Biochemist: The target is the bacterial FAD assembly factor SdhE: MESLSTFKKRLLYQSQHRGMREMDFLLGAFGERIQRMPRSELKEFEFLLSFSDQTLYSLFFDEGPLPEGVSKSLVKEVLTFKKM

The starting design is a 94-residue minibinder: SFSKKDKKLIKNVVEDQGELLEEMLKYLKSKKHRKRLKSALKELVKIANEEEIDAKELKKAARKLRKYVKEASKETPEAREIGEDMIMELDLVL

Here is the predicted structure of the unmutated complex.
């Protein structure tokens, strides 16, 4: 079982290093939220990160469909977690 | 009273405690530790599942579980590693 600390570090890195500027800013900014996530919520975020930049761009910026298995509340959290 | 976001966090933390404890029990031999952990988790689950979650009772139950996890963690290196994760998550609602 991966430790909670290691899990958070890995997901933070993955969220900040997708290589698409808009995705890196949106998901990387959400990385501070990761620090206060329990394992079950981290698993939901990991699943979200498994999707392509194209799919996530459509979801976040073009009112694209919610992929099956992706948490609607998590997507809403990301969209309302503004980088200020 | 707890917001919708806070209720979700509490339920997720408590659910994770159940999964983590099931794993931790594989590395515990003390019947006293096992009994205390199971009882404390049951109490926490009961409080977390009420229609209106009492913050004071939730924190009291979470602190009790946290204490017993810390004590049981000393039995084995595997229990210590799992117990550290349990404590980190409990601290999210304390």
């Amino acid at each position: 079982m991966e430790s909670l600390s290691t899990f958070k570090k890995r997901l933070l890195y993955q969220s900040q290093h997708r290589g698409m500027r808009e995705m890196d800013f949106l998901l990387g900014a959400f990385g501070e939220r990761i620090q206060r996530m329990p394992r079950s919520e981290l698993k939901e975020f990991e699943f979200l990160l498994s999707f392509s930049d194209q799919t996530l761009y459509s979801l976040f910026f073009d009112e694209g469909p919610l992929p099956e298995g992706v948490s609607k509340s998590l997507v809403k959290e990301v969209l309302t977690f503004k980088k200020m | 009273s707890f917001s919708k976001k806070d209720k979700k966090l509490i339920k997720n933390v408590v659910e994770d405690q159940g999964e983590l404890l099931e794993e931790m029990l594989k590395y515990l031999k003390s019947k006293k530790h096992r009994k205390r952990l199971k009882s404390a988790l049951k109490e926490l689950v009961k409080i977390a599942n009420e229609e209106e979650i009492d913050a004071k009772e939730l924190k009291k139950a979470a602190r009790k579980l946290r204490k017993y996890v810390k004590e049981a963690s000393k039995e084995t290196p595997e229990a210590r590693e799992i117990g550290e994760d349990m404590i980190m998550e409990l601290d999210l609602v304390l």

How does it sit?

Structural biologist: Binder helices 1 and 4 meet the target around its P38 loop. Binder L9, V13, E89 and L92 surround that proline, while binder D16 hydrogen-bonds to target R39 and S40. Every structure and effect on binding here comes from computation, not experiment. Each trial is compared with the reference, the best design so far.

Biochemist: Rate binder substitution E23->M as positive, negative or null for affinity.

Structural biologist: Null, by prediction. This helix 1 glutamate has no stable target contact. Methionine reaches target M1, but to no clear benefit, so the reference stands.

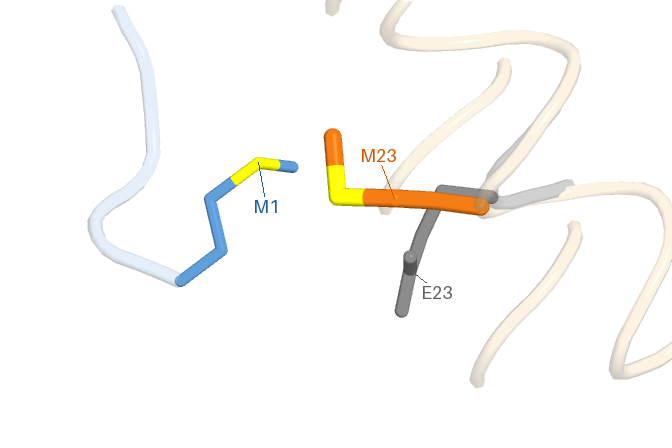
E23->M near target M1, with the old side chain gray, the new one orange and target residues blue. Each close-up shows one of several predicted models, with close polar atoms joined by dashes; the text follows the consensus of the predictions, so the two can differ.

Biochemist: Quick check on L20->Y: gain, loss or wash?

Structural biologist: A predicted gain. Leucine, on helix 1, touches only target M1. Tyrosine keeps that contact and also lies against target R39 and hydrogen-bonds to it, which plausibly helps. This becomes the reference.

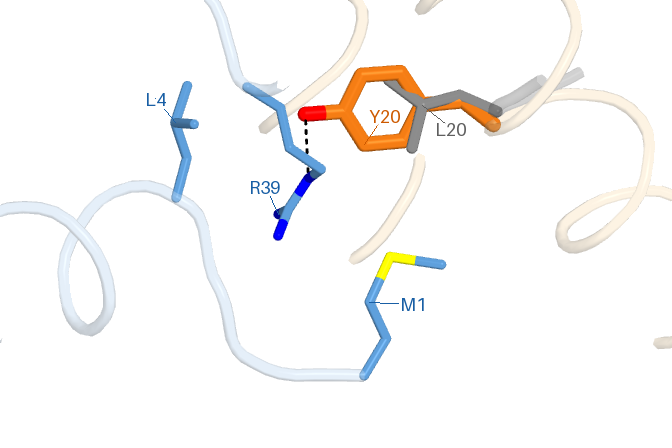
L20->Y with target M1, L4 and R39.

Biochemist: Is M88->L expected to keep, gain or lose binding?

Structural biologist: Expected to keep it. Either greasy side chain on helix 4 rests against target L4, so M88 stays.

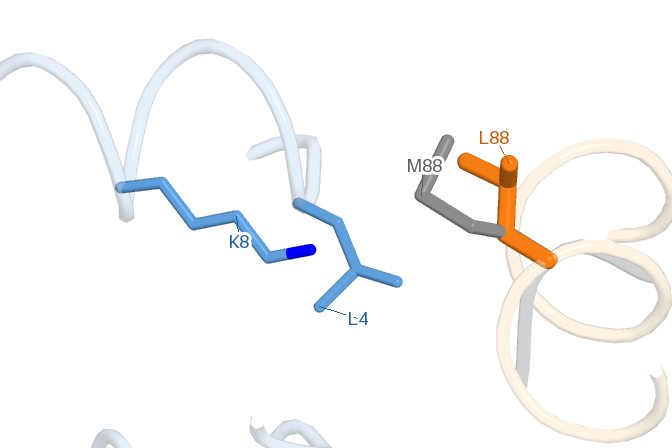
M88->L with target L4 and K8.

Biochemist: Rate L9->I, E23->D and E89->L together.

Structural biologist: Strongly negative in the prediction, with no reliable placement of the binder. In the reference, binder L9 and E89 touch target P38, and binder E23 now touches target M1. Binder E89 also hydrogen-bonds to the target's R39 backbone, which a leucine side chain cannot do, but no single substitution can be blamed.

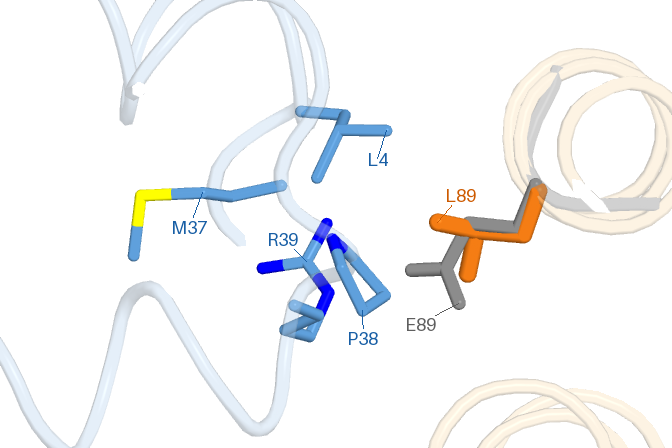
E89->L, laid onto the earlier design's pose, with target L4, M37, P38 and R39.

Biochemist: N12->G: gain, loss or wash?

Structural biologist: A computed wash. Helix 1 trades asparagine's hydrogen bond to target E41 for one from the glycine backbone to target S40, and binder K8 picks up target S71. These may balance out; the reference keeps N12.

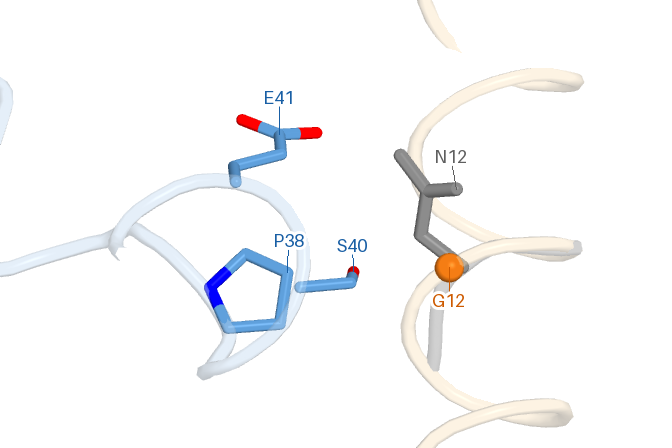
N12->G with target P38, S40 and E41.

Biochemist: Should L9->A keep, gain or lose binding?

Structural biologist: It is predicted to lose some. Leucine covers target P38, whereas alanine only grazes target E41 and is probably too short. Binder E23 also loses target M1.

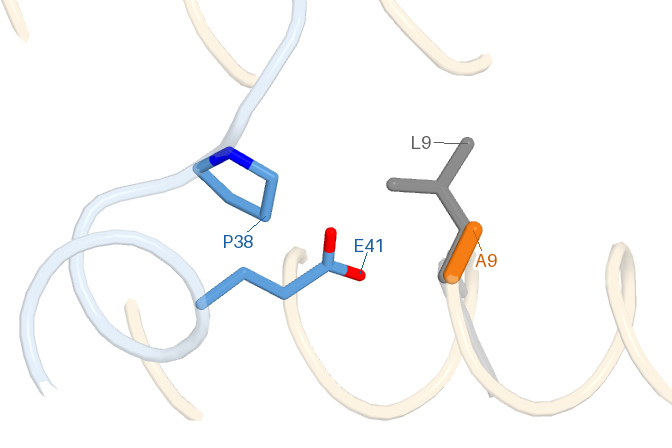
L9->A with target P38 and E41.

Biochemist: How does D16->L rate?

Structural biologist: Strongly negative, as modelled, and no trustworthy pose emerges. Aspartate hydrogen-bonds to the backbone of target R39 and S40 and to the serine side chain. Leucine offers those polar groups no partner, which likely explains the loss.

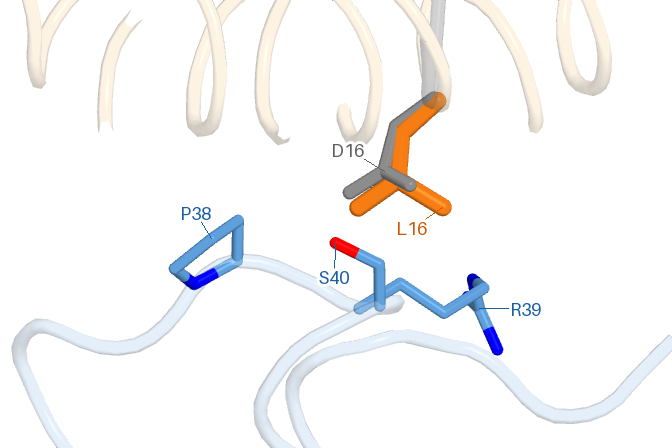
D16->L, laid onto the earlier design's pose, with target P38, R39 and S40.

Biochemist: Gain, loss or wash for L9->R?

Structural biologist: A predicted gain. Like leucine, arginine lies against target P38, but it adds a salt bridge to target E41 and a hydrogen bond to the target's R36 backbone. These apparently outweigh the nearby positive charge of R36. This is the new reference.

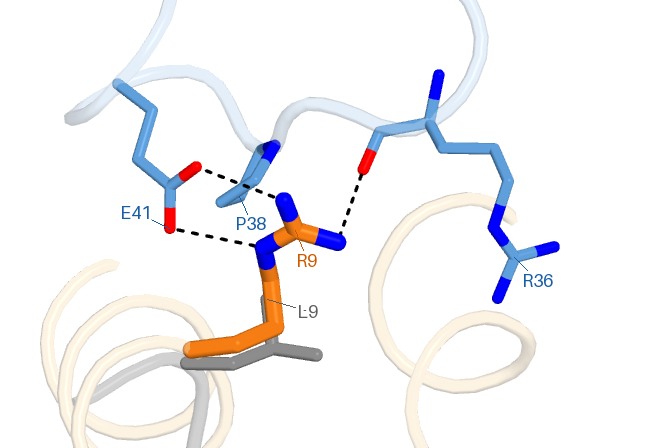
L9->R with target R36, P38 and E41.

Biochemist: What is expected of binding with L92->K?

Structural biologist: A large predicted loss, leaving the pose uncertain. This helix 4 leucine nestles against target R36 and P38. Lysine presumably spoils that nonpolar contact by bringing positive charge beside the arginine.

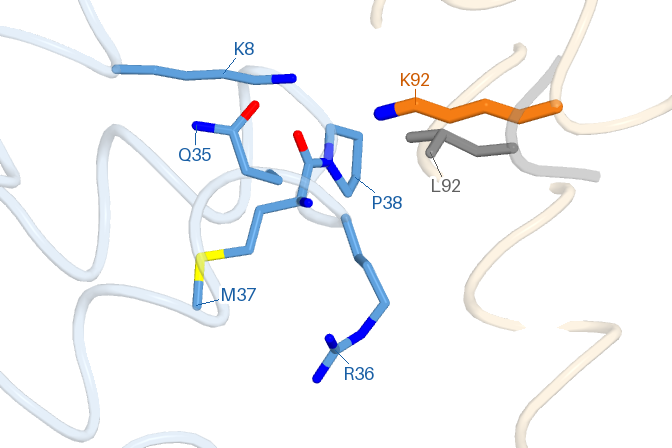
L92->K with target R36, M37 and P38.

Biochemist: Rate binder S39->K.

Structural biologist: Null, the prediction says. Neither residue at this helix 2 position steadily contacts the target. Binder K8 loses some contact with target S73, to no evident cost, and the reference is unchanged.

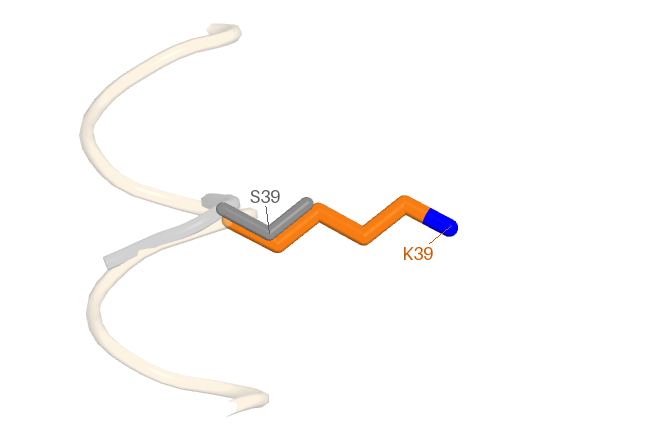
Binder S39->K, with no target residue close enough to draw.

Biochemist: Quick check on Y20->L: gain, loss or wash?

Structural biologist: A computed loss. Leucine retains target M1 but gives up the contact and hydrogen bond with target R39, and binder E89 slips off target L4. Tyrosine stays.

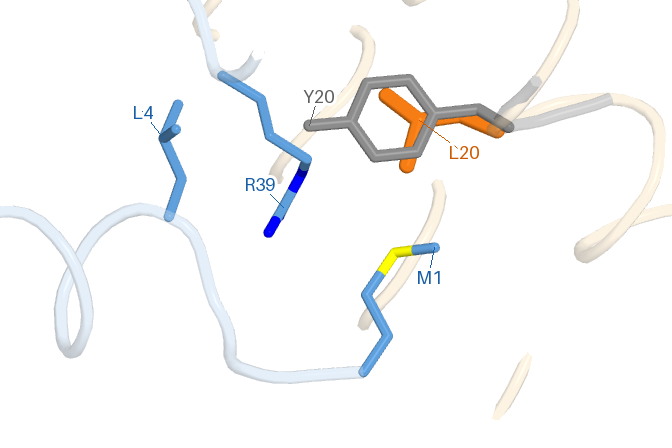
Y20->L with target M1, L4 and R39.

Biochemist: Do Y20->L, N49->K and L92->I together keep, gain or lose binding?

Structural biologist: They are expected to lose some. Binder L20 drops target R39 and only brushes M1, while position 49 on helix 2 stays clear of the target. Binder I92 keeps target R36 and P38, adding a backbone hydrogen bond to R36. Salt bridges from binder K8 and E19 to target E44 and K43 vanish. Since Y20->L alone also loses ground, isoleucine need not be at fault.

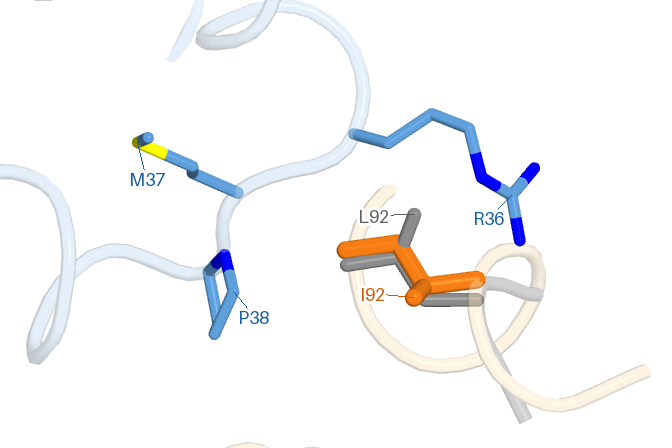
L92->I with target R36, M37 and P38.

Biochemist: Positive, negative or null for R9->K?

Structural biologist: Negative, by prediction. Lysine keeps the hydrogen bond to the target's R36 backbone, still near that residue's positive charge, but loses target P38 and the E41 salt bridge. Charge alone seems insufficient; arginine's longer reach and broad tip may let it engage all three.

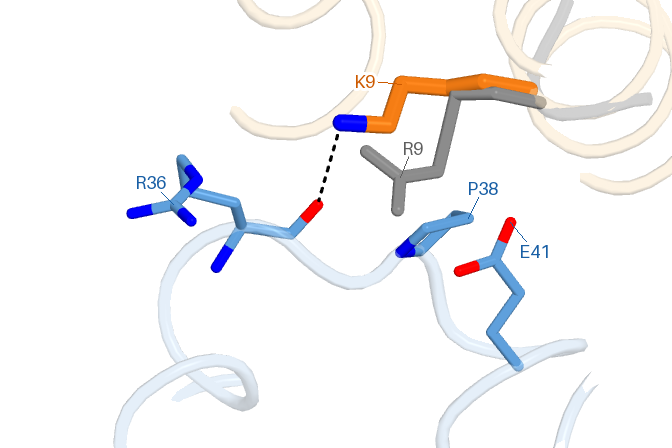
R9->K with target R36, P38 and E41.

Biochemist: N12->G, E50->K and M88->E together: gain, loss or wash?

Structural biologist: A predicted gain. Glycine again swaps target E41 for a backbone hydrogen bond to S40, and loop position 50 has no steady target contact either way. Binder E88 keeps methionine's contact with target L4 and adds a salt bridge to the target's K8. That is an attractive explanation, but no trial isolates it. All three enter the reference.

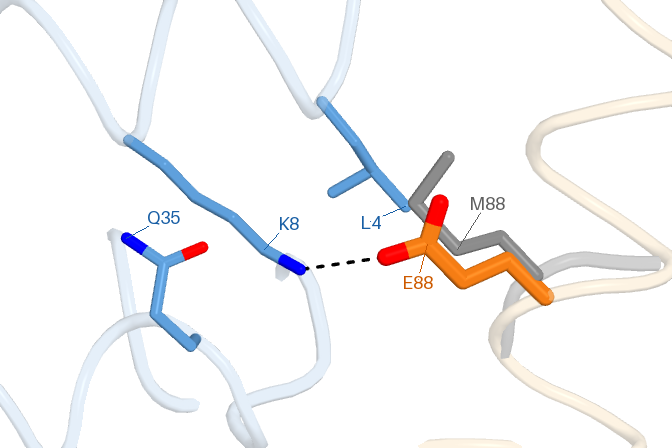
M88->E with target L4, K8 and Q35.

Biochemist: On this reference, should E23->M keep, gain or lose binding?

Structural biologist: It is expected to keep it. Methionine turns glutamate's glancing touch of target M1 into a fuller contact, again without clear reward. E23 stays.

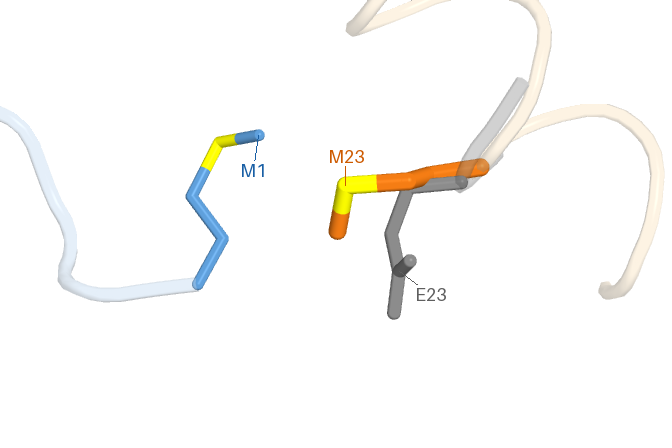
E23->M beside target M1.

Biochemist: Rate D16->A.

Structural biologist: Negative, as computed. Alanine loses aspartate's hydrogen bonds to target R39 and S40 and hardly reaches R39. Binder R9 also loosens against target E41, and new contacts from binder K5 and E89 do not compensate. Both nonpolar replacements fare worse, suggesting that the hydrogen bonds matter.

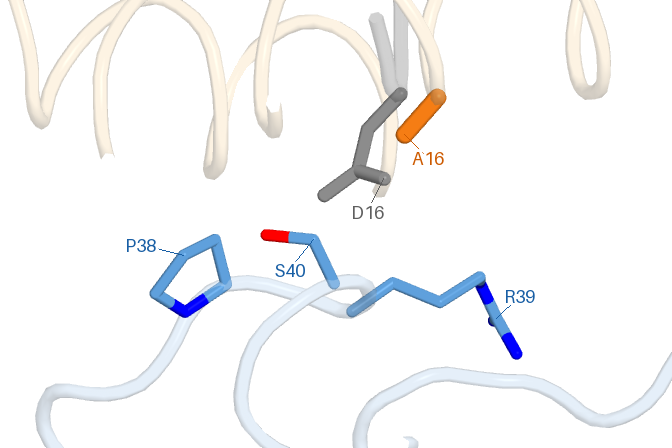
D16->A with target P38, R39 and S40.

Biochemist: Gain, loss or wash for binder K8->R, R9->Y and G12->Q together?

Structural biologist: A predicted loss. Binder R8 keeps target E44 and S73 but drops the hydrogen bond to S71. Tyrosine keeps target R36 and P38 but cannot form the E41 salt bridge. Glutamine touches target S40 without glycine's backbone hydrogen bond. Any of these could contribute.

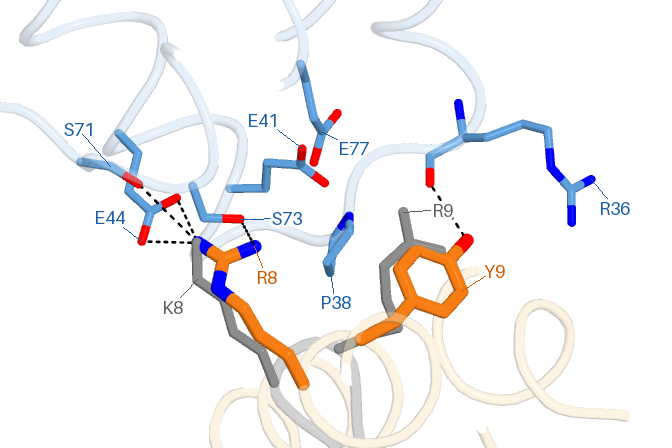
K8->R and R9->Y with target R36, P38, E41, E44, S71 and S73.

Biochemist: And is Y20->L on the present reference expected to keep, gain or lose binding?

Structural biologist: To keep it, in this prediction. Leucine again holds target M1 and loses R39, so these contacts do not explain the different outcome. Tyrosine's advantage seems to depend on the rest of the design. The reference stands.

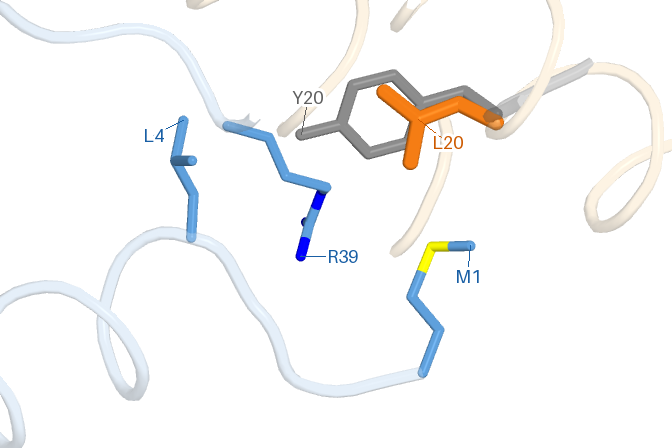
Y20->L beside target M1, L4 and R39.

Biochemist: Which design is best overall?

Structural biologist: The one carrying L9->R, N12->G, L20->Y, E50->K and M88->E. It is predicted to bind far better than the start, with a confidently modelled interface: SFSKKDKKRIKGVVEDQGEYLEEMLKYLKSKKHRKRLKSALKELVKIANKEEIDAKELKKAARKLRKYVKEASKETPEAREIGEDMIEELDLVL

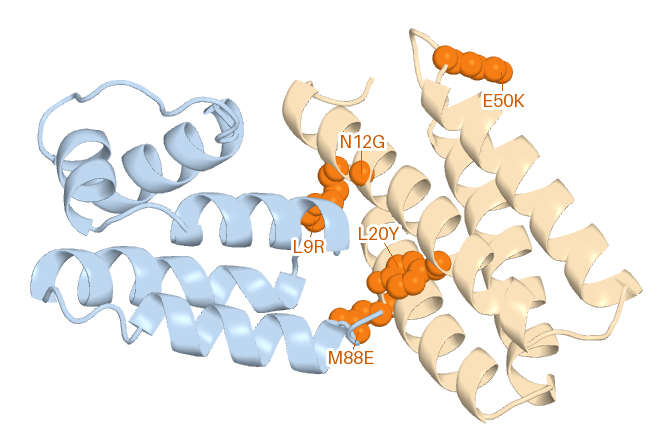
The final complex, target pale blue and binder pale orange, with side chains that differ from the start as orange spheres.

Biochemist: What does this target want from a binder?

Structural biologist: The predictions favor a close fit around the target's R36 to E41 stretch. On binder helix 1, that means aspartate at 16 to hydrogen-bond with target R39 and S40, and arginine at 9 to span target R36, P38 and E41. Tyrosine at 20 helps in some backgrounds, and glycine is tolerated at 12. On helix 4, they favor a nonpolar side chain such as leucine at 92 and accommodate glutamate at 88, facing target L4 and K8.

Binder V13 and E89 also flank target P38, while binder K8, E19 and D85 pair with target E44, K43 and R39, though none is varied alone. Methionine at binder 23 and lysine at 39 offer no clear gain. The predictions argue against leucine or alanine at binder 16, alanine or lysine at 9, and lysine at 92.